Side-chain replacements in a minibinder against a type III secretion system protein

The target is a type III secretion system protein from Gammaproteobacteria, or possibly one domain of it. Its site lies on helices and mixes arginines and lysines with polar, aliphatic and aromatic side chains.

Target sequence: MRLLANQYALIKTIAKRQQRIERQEQHYNLLLIEANNKKNELQQLALALTNEIPNYEKAGVYHFYSLQTRRRKQAVIISSLNICQAQIKEVDNKLKELNTQKTELIQLKLEAIKKQKKIQRYFERKNFEKQLYLDRLEQNEIQEMALYEQSNT

The starting binder has 64 residues, forming two helices joined by a loop: SIDDLGQPILKALEQLEAAADEVDSSEEVGSIDSIKAASAAEDKLEDEIMAAFQQMDDEEDEDS

Structure prediction before any mutation:
Amino acid sequence: MRLLANQYALIKTIAKRQQRIERQEQHYNLLLIEANNKKNELQQLALALTNEIPNYEKAGVYHFYSLQTRRRKQAVIISSLNICQAQIKEVDNKLKELNTQKTELIQLKLEAIKKQKKIQRYFERKNFEKQLYLDRLEQNEIQEMALYEQSNT
Amino acid sequence: SIDDLGQPILKALEQLEAAADEVDSSEEVGSIDSIKAASAAEDKLEDEIMAAFQQMDDEEDEDS
Repeated sequence: MRLLANQYALIKTIAKRQQRIERQEQHYNLLLIEANNKKNELQQLALALTNEIPNYEKAGVYHFYSLQTRRRKQAVIISSLNICQAQIKEVDNKLKELNTQKTELIQLKLEAIKKQKKIQRYFERKNFEKQLYLDRLEQNEIQEMALYEQSNT
Repeated sequence: SIDDLGQPILKALEQLEAAADEVDSSEEVGSIDSIKAASAAEDKLEDEIMAAFQQMDDEEDEDS
């Protein structure tokens, strides 16, 4: 009885490790969702900024102060687009890192599952072998009693 | 004796459960390196427990 309880305790602890790794994987799934949402927001902003550039590139006759204002607005849009593009690249690098880390967690989970199955098969085999041994002892006792009975007749 | 081998298994199981509880009580999601280190420590304790079970089973086979 105590041996079976200790076998179960080991299997249960390995199962707890699997569950913990799975919770950590789900946390990385949430981080991936957040990073993708940020990327989508930045892409929408980049598109809007890109669509504004032609409005400030058109040829025409402008007053001096109007030309200065247009040049300043164009410079802000181009600078904002450059910053936005750099942020998109940064989020892409983060997504790549998060996916690599998630893959590592999946491998740790698979290794823990494989180990649990190996240990379960070991315990099942040993428990079965012990039952066969006990059954043979009982059979031998029955046979010895029958032979003793026969010899006393 | 089987009781003598059962004591090391119980102590090792207590160590494994304490290690698992320490990681579970953390409110922070650790770095991937920290997660891997905790998993490796538990894996080592599990191997030690299995070695104790295998030694106990070998001694029982000798008594047969």

All structures here are computed, and every outcome reflects a prediction about the interface rather than a measured affinity. Each step modifies the current lead, initially the starting binder, and is compared with it.

The first step changes isoleucine 9 to histidine and phenylalanine 53 to leucine, and the design ranks worse. In the first helix, His9 only grazes the target's Asn6, against which isoleucine packs. In the second, Leu53 keeps the ring's contact with the target's Phe123 but loses Asn6 and Gln7. Either loss of packing could be responsible.

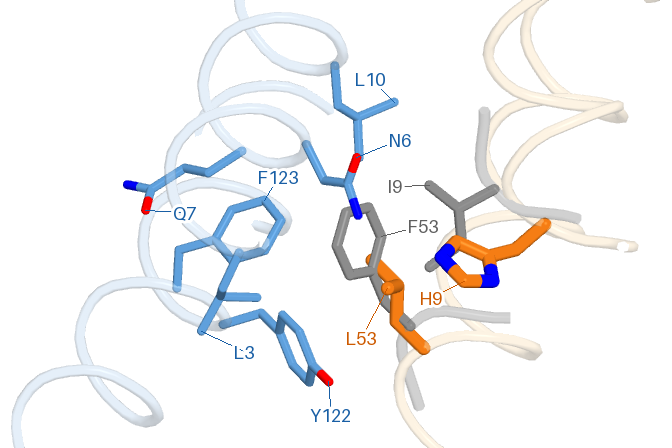
Phenylalanine 53 to leucine and isoleucine 9 to histidine near target Asn6, Gln7 and Phe123, with old side chains gray, new ones orange and target residues blue. These views use one predicted model apiece and draw its polar contacts as dashes; the text counts only contacts that most of the models share.

Replacing methionine 50 with tryptophan is predicted to be harmless. From the second helix, methionine lies against the target's Leu10, Ile119, Tyr122 and Phe123. The bulkier ring gives up Leu10 and Phe123 and reaches Lys118, apparently an even exchange.

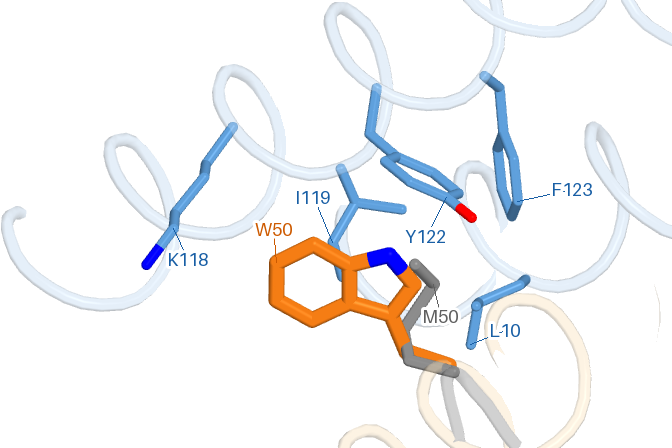
Methionine 50 to tryptophan, with target Leu10, Lys118, Ile119, Tyr122 and Phe123.

Next come glutamate 17 to lysine and isoleucine 35 to leucine, which leave the ranking about level. Glu17, in the first helix, merely brushes the target's Thr13, and lysine finds no lasting partner. Leu35, in the second, keeps the target's Gln24 and trades Leu105 for Arg20, Ile21 and Leu108, without evident benefit.

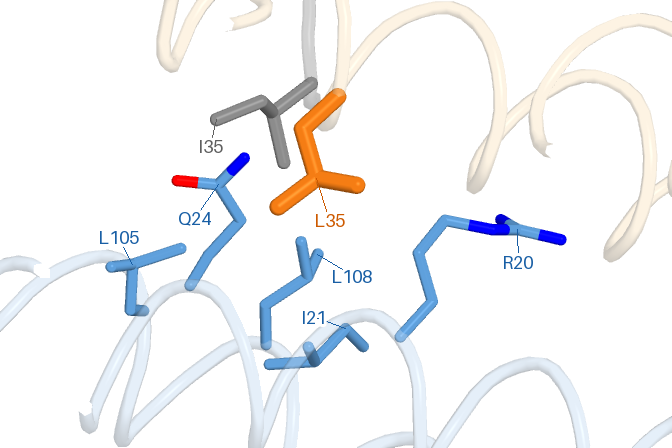
Isoleucine 35 to leucine, with target Arg20, Ile21, Gln24, Leu105 and Leu108.

Isoleucine 32 to arginine, combined with aspartate 57 to phenylalanine, also makes little difference. Early in the second helix, Arg32 forms a salt bridge with the target's Glu104 but loses isoleucine's packing on Gln101 and Leu105. Near the far end, Phe57 exchanges a hydrogen bond to the target's Tyr122 for packing on Leu3, Tyr122 and Phe123, while staying against Lys126. Gains and losses may cancel.

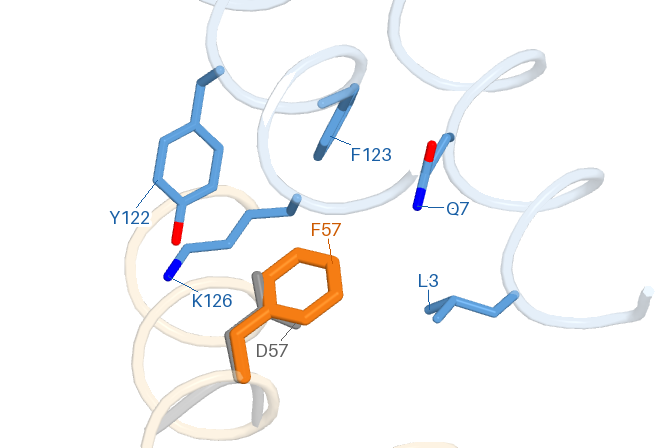
Aspartate 57 to phenylalanine, with target Leu3, Tyr122, Phe123 and Lys126.

With glycine 6 changed to valine, the design ranks better and becomes the current lead. Glycine makes no persistent contact, whereas valine packs against the target's Asn6, which also gains hydrogen bonds from the binder's Asp3 and Gln7. The binder's Ile9 and Leu13 leave Asn6. Adding a side chain in place of flexible glycine probably helps seat the start of the first helix.

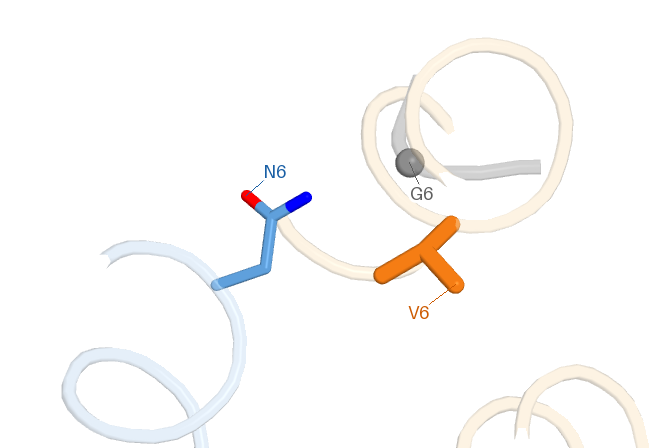
Glycine 6 to valine beside target Asn6, with the old binder laid onto the new pose.

The following step, aspartate 3 to asparagine with glutamate 17 to serine, is predicted to be harmless. Asn3 preserves the hydrogen bond to the target's Asn6. In the current lead, Glu17 packs on the target's Lys16 and pairs with Arg20, both of which serine only skims. The binder's Asp21 picks up a salt bridge to Arg20, perhaps compensating.

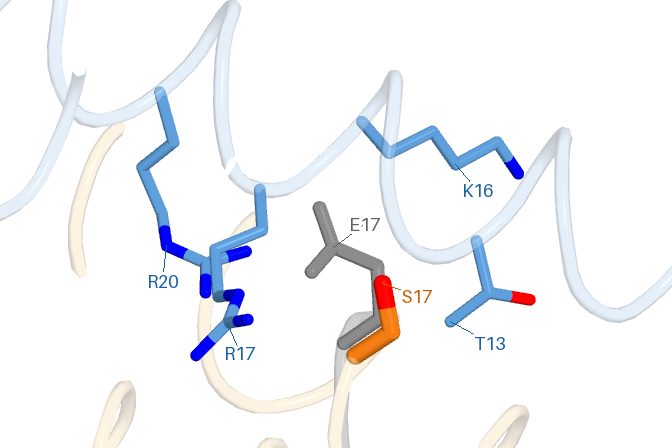
Glutamate 17 to serine, with target Thr13, Lys16, Arg17 and Arg20.

Shortening methionine 50 to valine leaves the ranking essentially unchanged. Valine holds the target's Ile119 but no longer reaches Leu10, Tyr122 or Phe123, while the binder's Asp3 gains a salt bridge to the target's Arg2. Since tryptophan is also tolerated, methionine's broad packing seems dispensable.

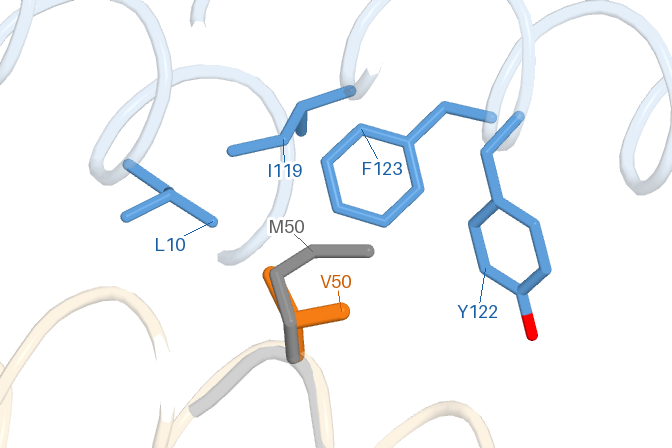
Methionine 50 to valine, with target Leu10, Ile119, Tyr122 and Phe123.

Aspartate 3 to asparagine returns alongside valine 29 to alanine, and the design ranks about the same. Asn3 again hydrogen-bonds to the target's Asn6, an interaction that needs no charge. In the loop, Ala29 keeps the target's Tyr28 but loses His27 and Leu31, suggesting that this packing contributes little.

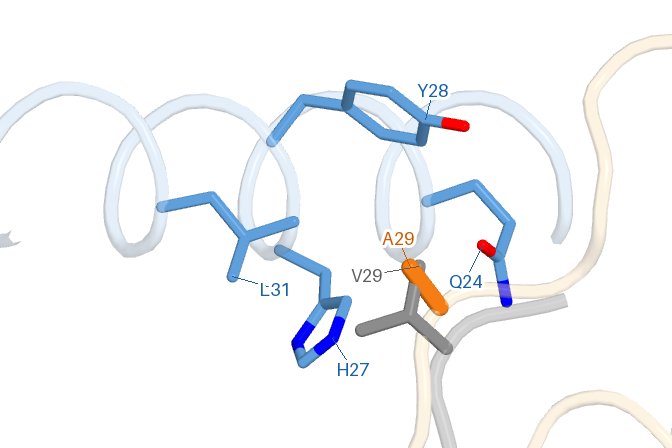
Valine 29 to alanine, with target Gln24, His27, Tyr28 and Leu31.

Leucine 10 to alanine with glutamate 17 to aspartate is predicted to be harmful. The binder's Leu10 rests on the target's Asn6, Ala9 and Leu10, whereas alanine scarcely reaches Asn6. The binder's Asp3, Val6 and Gln7 also lose hold of Asn6, and the shorter Asp17 loses the salt bridge to the target's Arg20. Because a design with Ser17 tolerates that last loss, removing leucine is the likelier cause.

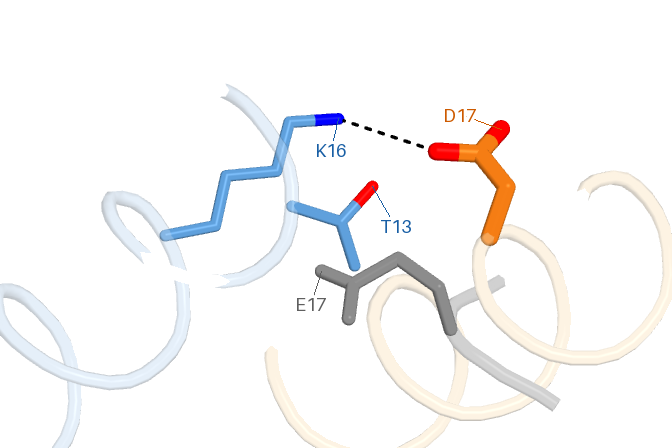
Glutamate 17 to aspartate near target Thr13 and Lys16, with the old binder laid onto the new pose.

On its own, glutamate 17 to glycine has no clear effect on the ranking. Packing on the target's Lys16 and the salt bridge to Arg20 disappear, and the binder's Asp21 again pairs with Arg20. The glutamate side chain thus appears unnecessary.

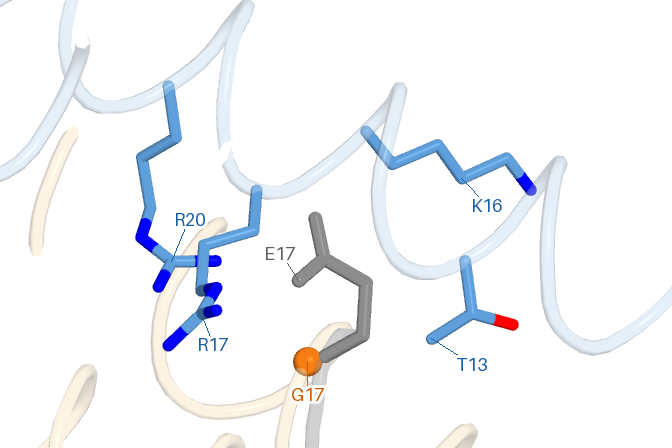
Glutamate 17 to glycine, with target Thr13, Lys16, Arg17 and Arg20.

When leucine 13 becomes phenylalanine and alanine 38 becomes glycine, the design ranks worse. Phe13 packs on the target's Thr13 as leucine does, and Gly38 loses only a glancing contact with Arg20. Elsewhere, the binder's Leu10 slips off the target's Ala9, and Asp24 stops packing on Arg20 and Gln24. The replaced residues' own contacts explain little, although the ring may shift the first helix or glycine may loosen the second.

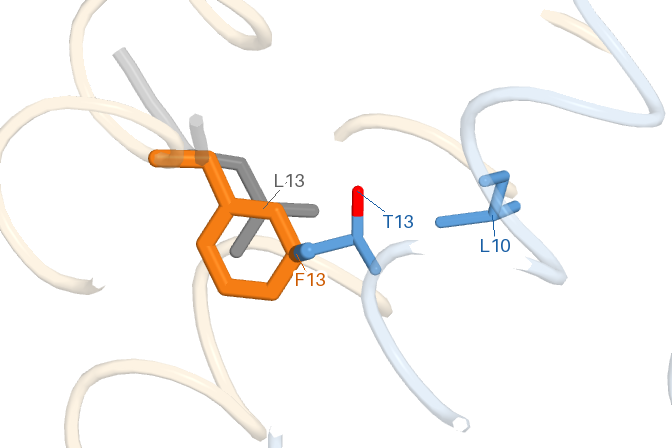
Leucine 13 to phenylalanine, with target Leu10 and Thr13.

Glutamate 17 to isoleucine is predicted to be harmless. Isoleucine cannot form the salt bridge to the target's Arg20, but it packs on Thr13 and Lys16. Even a nonpolar side chain is accepted beside these basic residues.

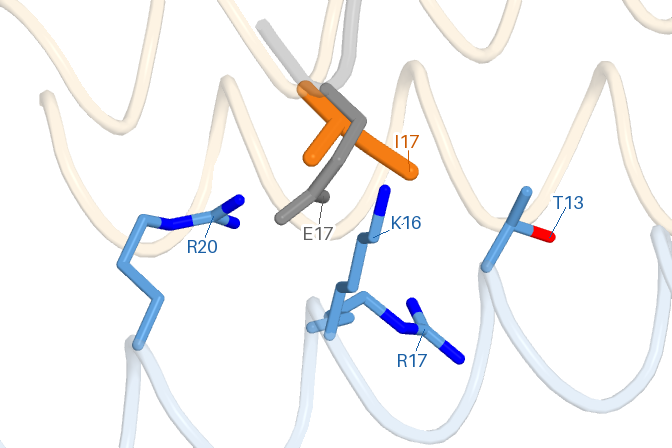
Glutamate 17 to isoleucine, with target Thr13, Lys16, Arg17 and Arg20.

Changing isoleucine 32 to tyrosine and isoleucine 35 to serine yields a design on a par with the current lead. Tyr32 retains the target's Gln101, Glu104 and Leu105, reaches Tyr28 and hydrogen-bonds to Glu104. Ser35 trades packing on the target's Gln24 and Leu105 for hydrogen bonds to Arg20 and Gln24. A gain at one position could be masking a cost at the other.

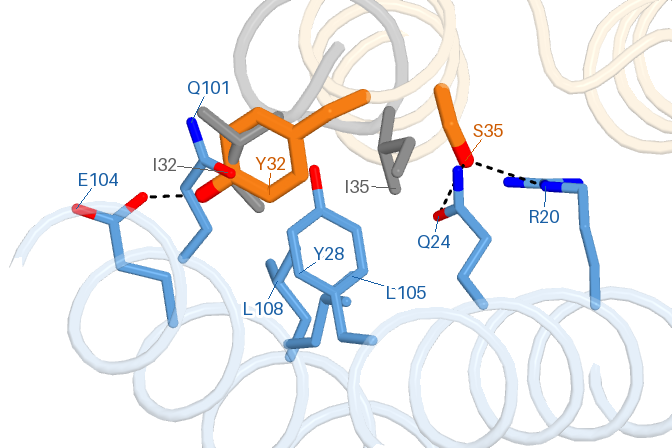
Isoleucine 32 to tyrosine and isoleucine 35 to serine, with target Arg20, Gln24, Tyr28, Glu104 and Leu105.

Glutamate 14 to glycine together with phenylalanine 53 to methionine ranks far worse. Glu14 only brushes the target's Ala9 and Thr13, but glycine may destabilize the first helix. Met53 keeps the target's Asn6 and Phe123 yet loses Gln7, as Leu53 does. The binder's Asp3, Val6 and Gln7 all disengage from Asn6. The ring at 53 may help position this end of the binder, though the two effects cannot be separated.

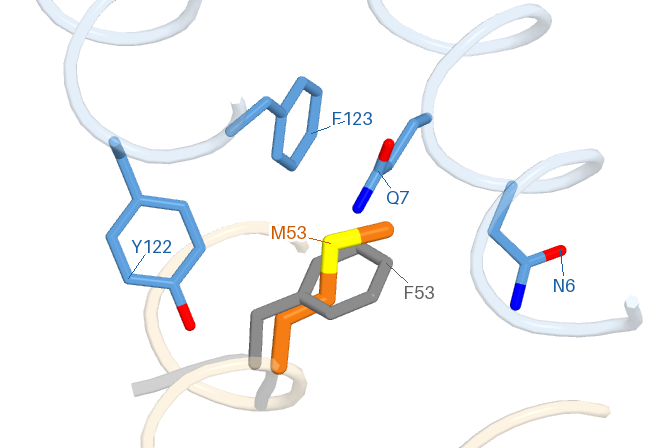
Phenylalanine 53 to methionine, with target Asn6, Gln7, Tyr122 and Phe123.

Isoleucine 32 to phenylalanine with methionine 56 to tyrosine is predicted to be helpful, and both replacements pass into the current lead. Phe32 packs on the same target residues as isoleucine, namely Gln101, Glu104 and Leu105, while the binder's Ile35 leaves Leu105. At position 56, late in the second helix, neither side chain touches the target consistently. The ring at 32 may cover its patch more fully, but the contacts do not explain the gain or assign it to either replacement.

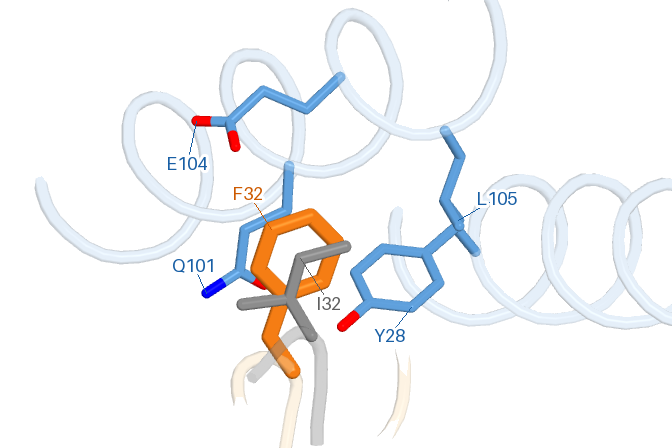
Isoleucine 32 to phenylalanine, with target Tyr28, Gln101, Glu104 and Leu105.

After leucine 10 is changed to glutamate and phenylalanine 32 to arginine, the design ranks worse. Glu10 abandons the target's Asn6, Ala9 and Leu10 for a salt bridge with Arg2, and the binder's Asp3 and Gln7 lose their hydrogen bonds to Asn6. Arg32 pairs with the target's Glu104 but loses Leu105. The salt bridges seem a poor substitute for nonpolar packing. Arg32 is tolerated in an earlier pairing, which points toward position 10, although losing phenylalanine may also matter.

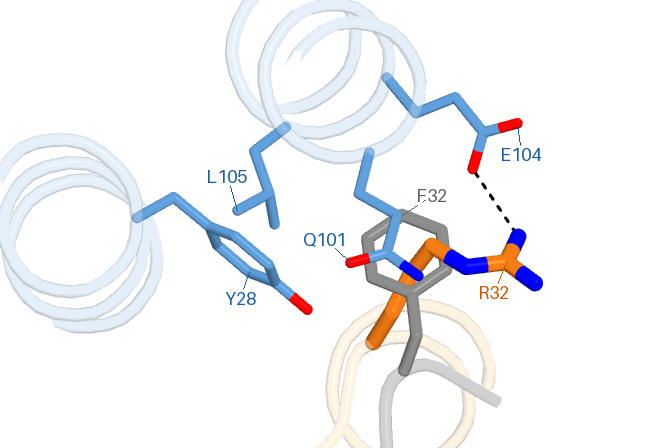
Phenylalanine 32 to arginine, with target Tyr28, Gln101, Glu104 and Leu105.

The best design overall carries glycine 6 to valine, isoleucine 32 to phenylalanine and methionine 56 to tyrosine. It ranks far better than the starting binder, and its interface is predicted with confidence.

Final sequence: SIDDLVQPILKALEQLEAAADEVDSSEEVGSFDSIKAASAAEDKLEDEIMAAFQQYDDEEDEDS

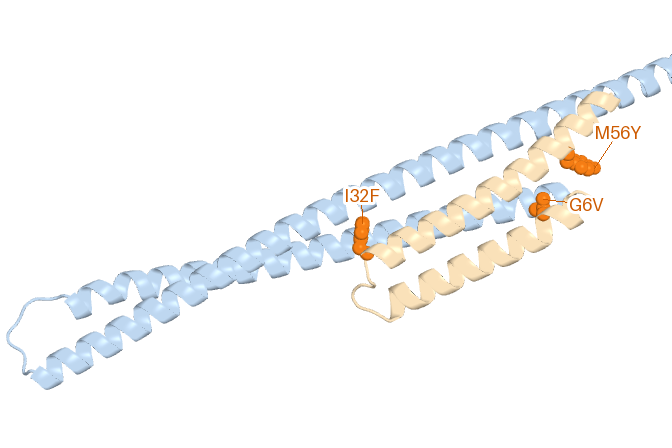
The final complex, with the target pale blue, the binder pale orange and side chains that differ from the start as orange spheres.

The predictions favor a binder that packs closely around the target's Asn6. Valine at binder position 6 is the only improvement shown in isolation, and it is accompanied by hydrogen bonds from Gln7 and from an aspartate or asparagine at 3. Leucine at 10 and phenylalanine at 53 appear worth keeping, since every design replacing either ranks worse, though always with a second change. Near the loop, phenylalanine at 32 against the target's Leu105 is favored together with tyrosine at 56.

Along the second helix, the binder's Glu42, Asp43, Glu46 and Asp47 form salt bridges with a basic stretch comprising the target's Arg17, Arg20 and Lys115. Their acidity suits this surface, although no step tests them. Positions 17, 29, 35 and 50 allow more freedom. The predictions caution against shrinking or charging Leu10, removing the ring at 53 and, more tentatively, enlarging Leu13 or introducing glycine at helical positions 14 and 38.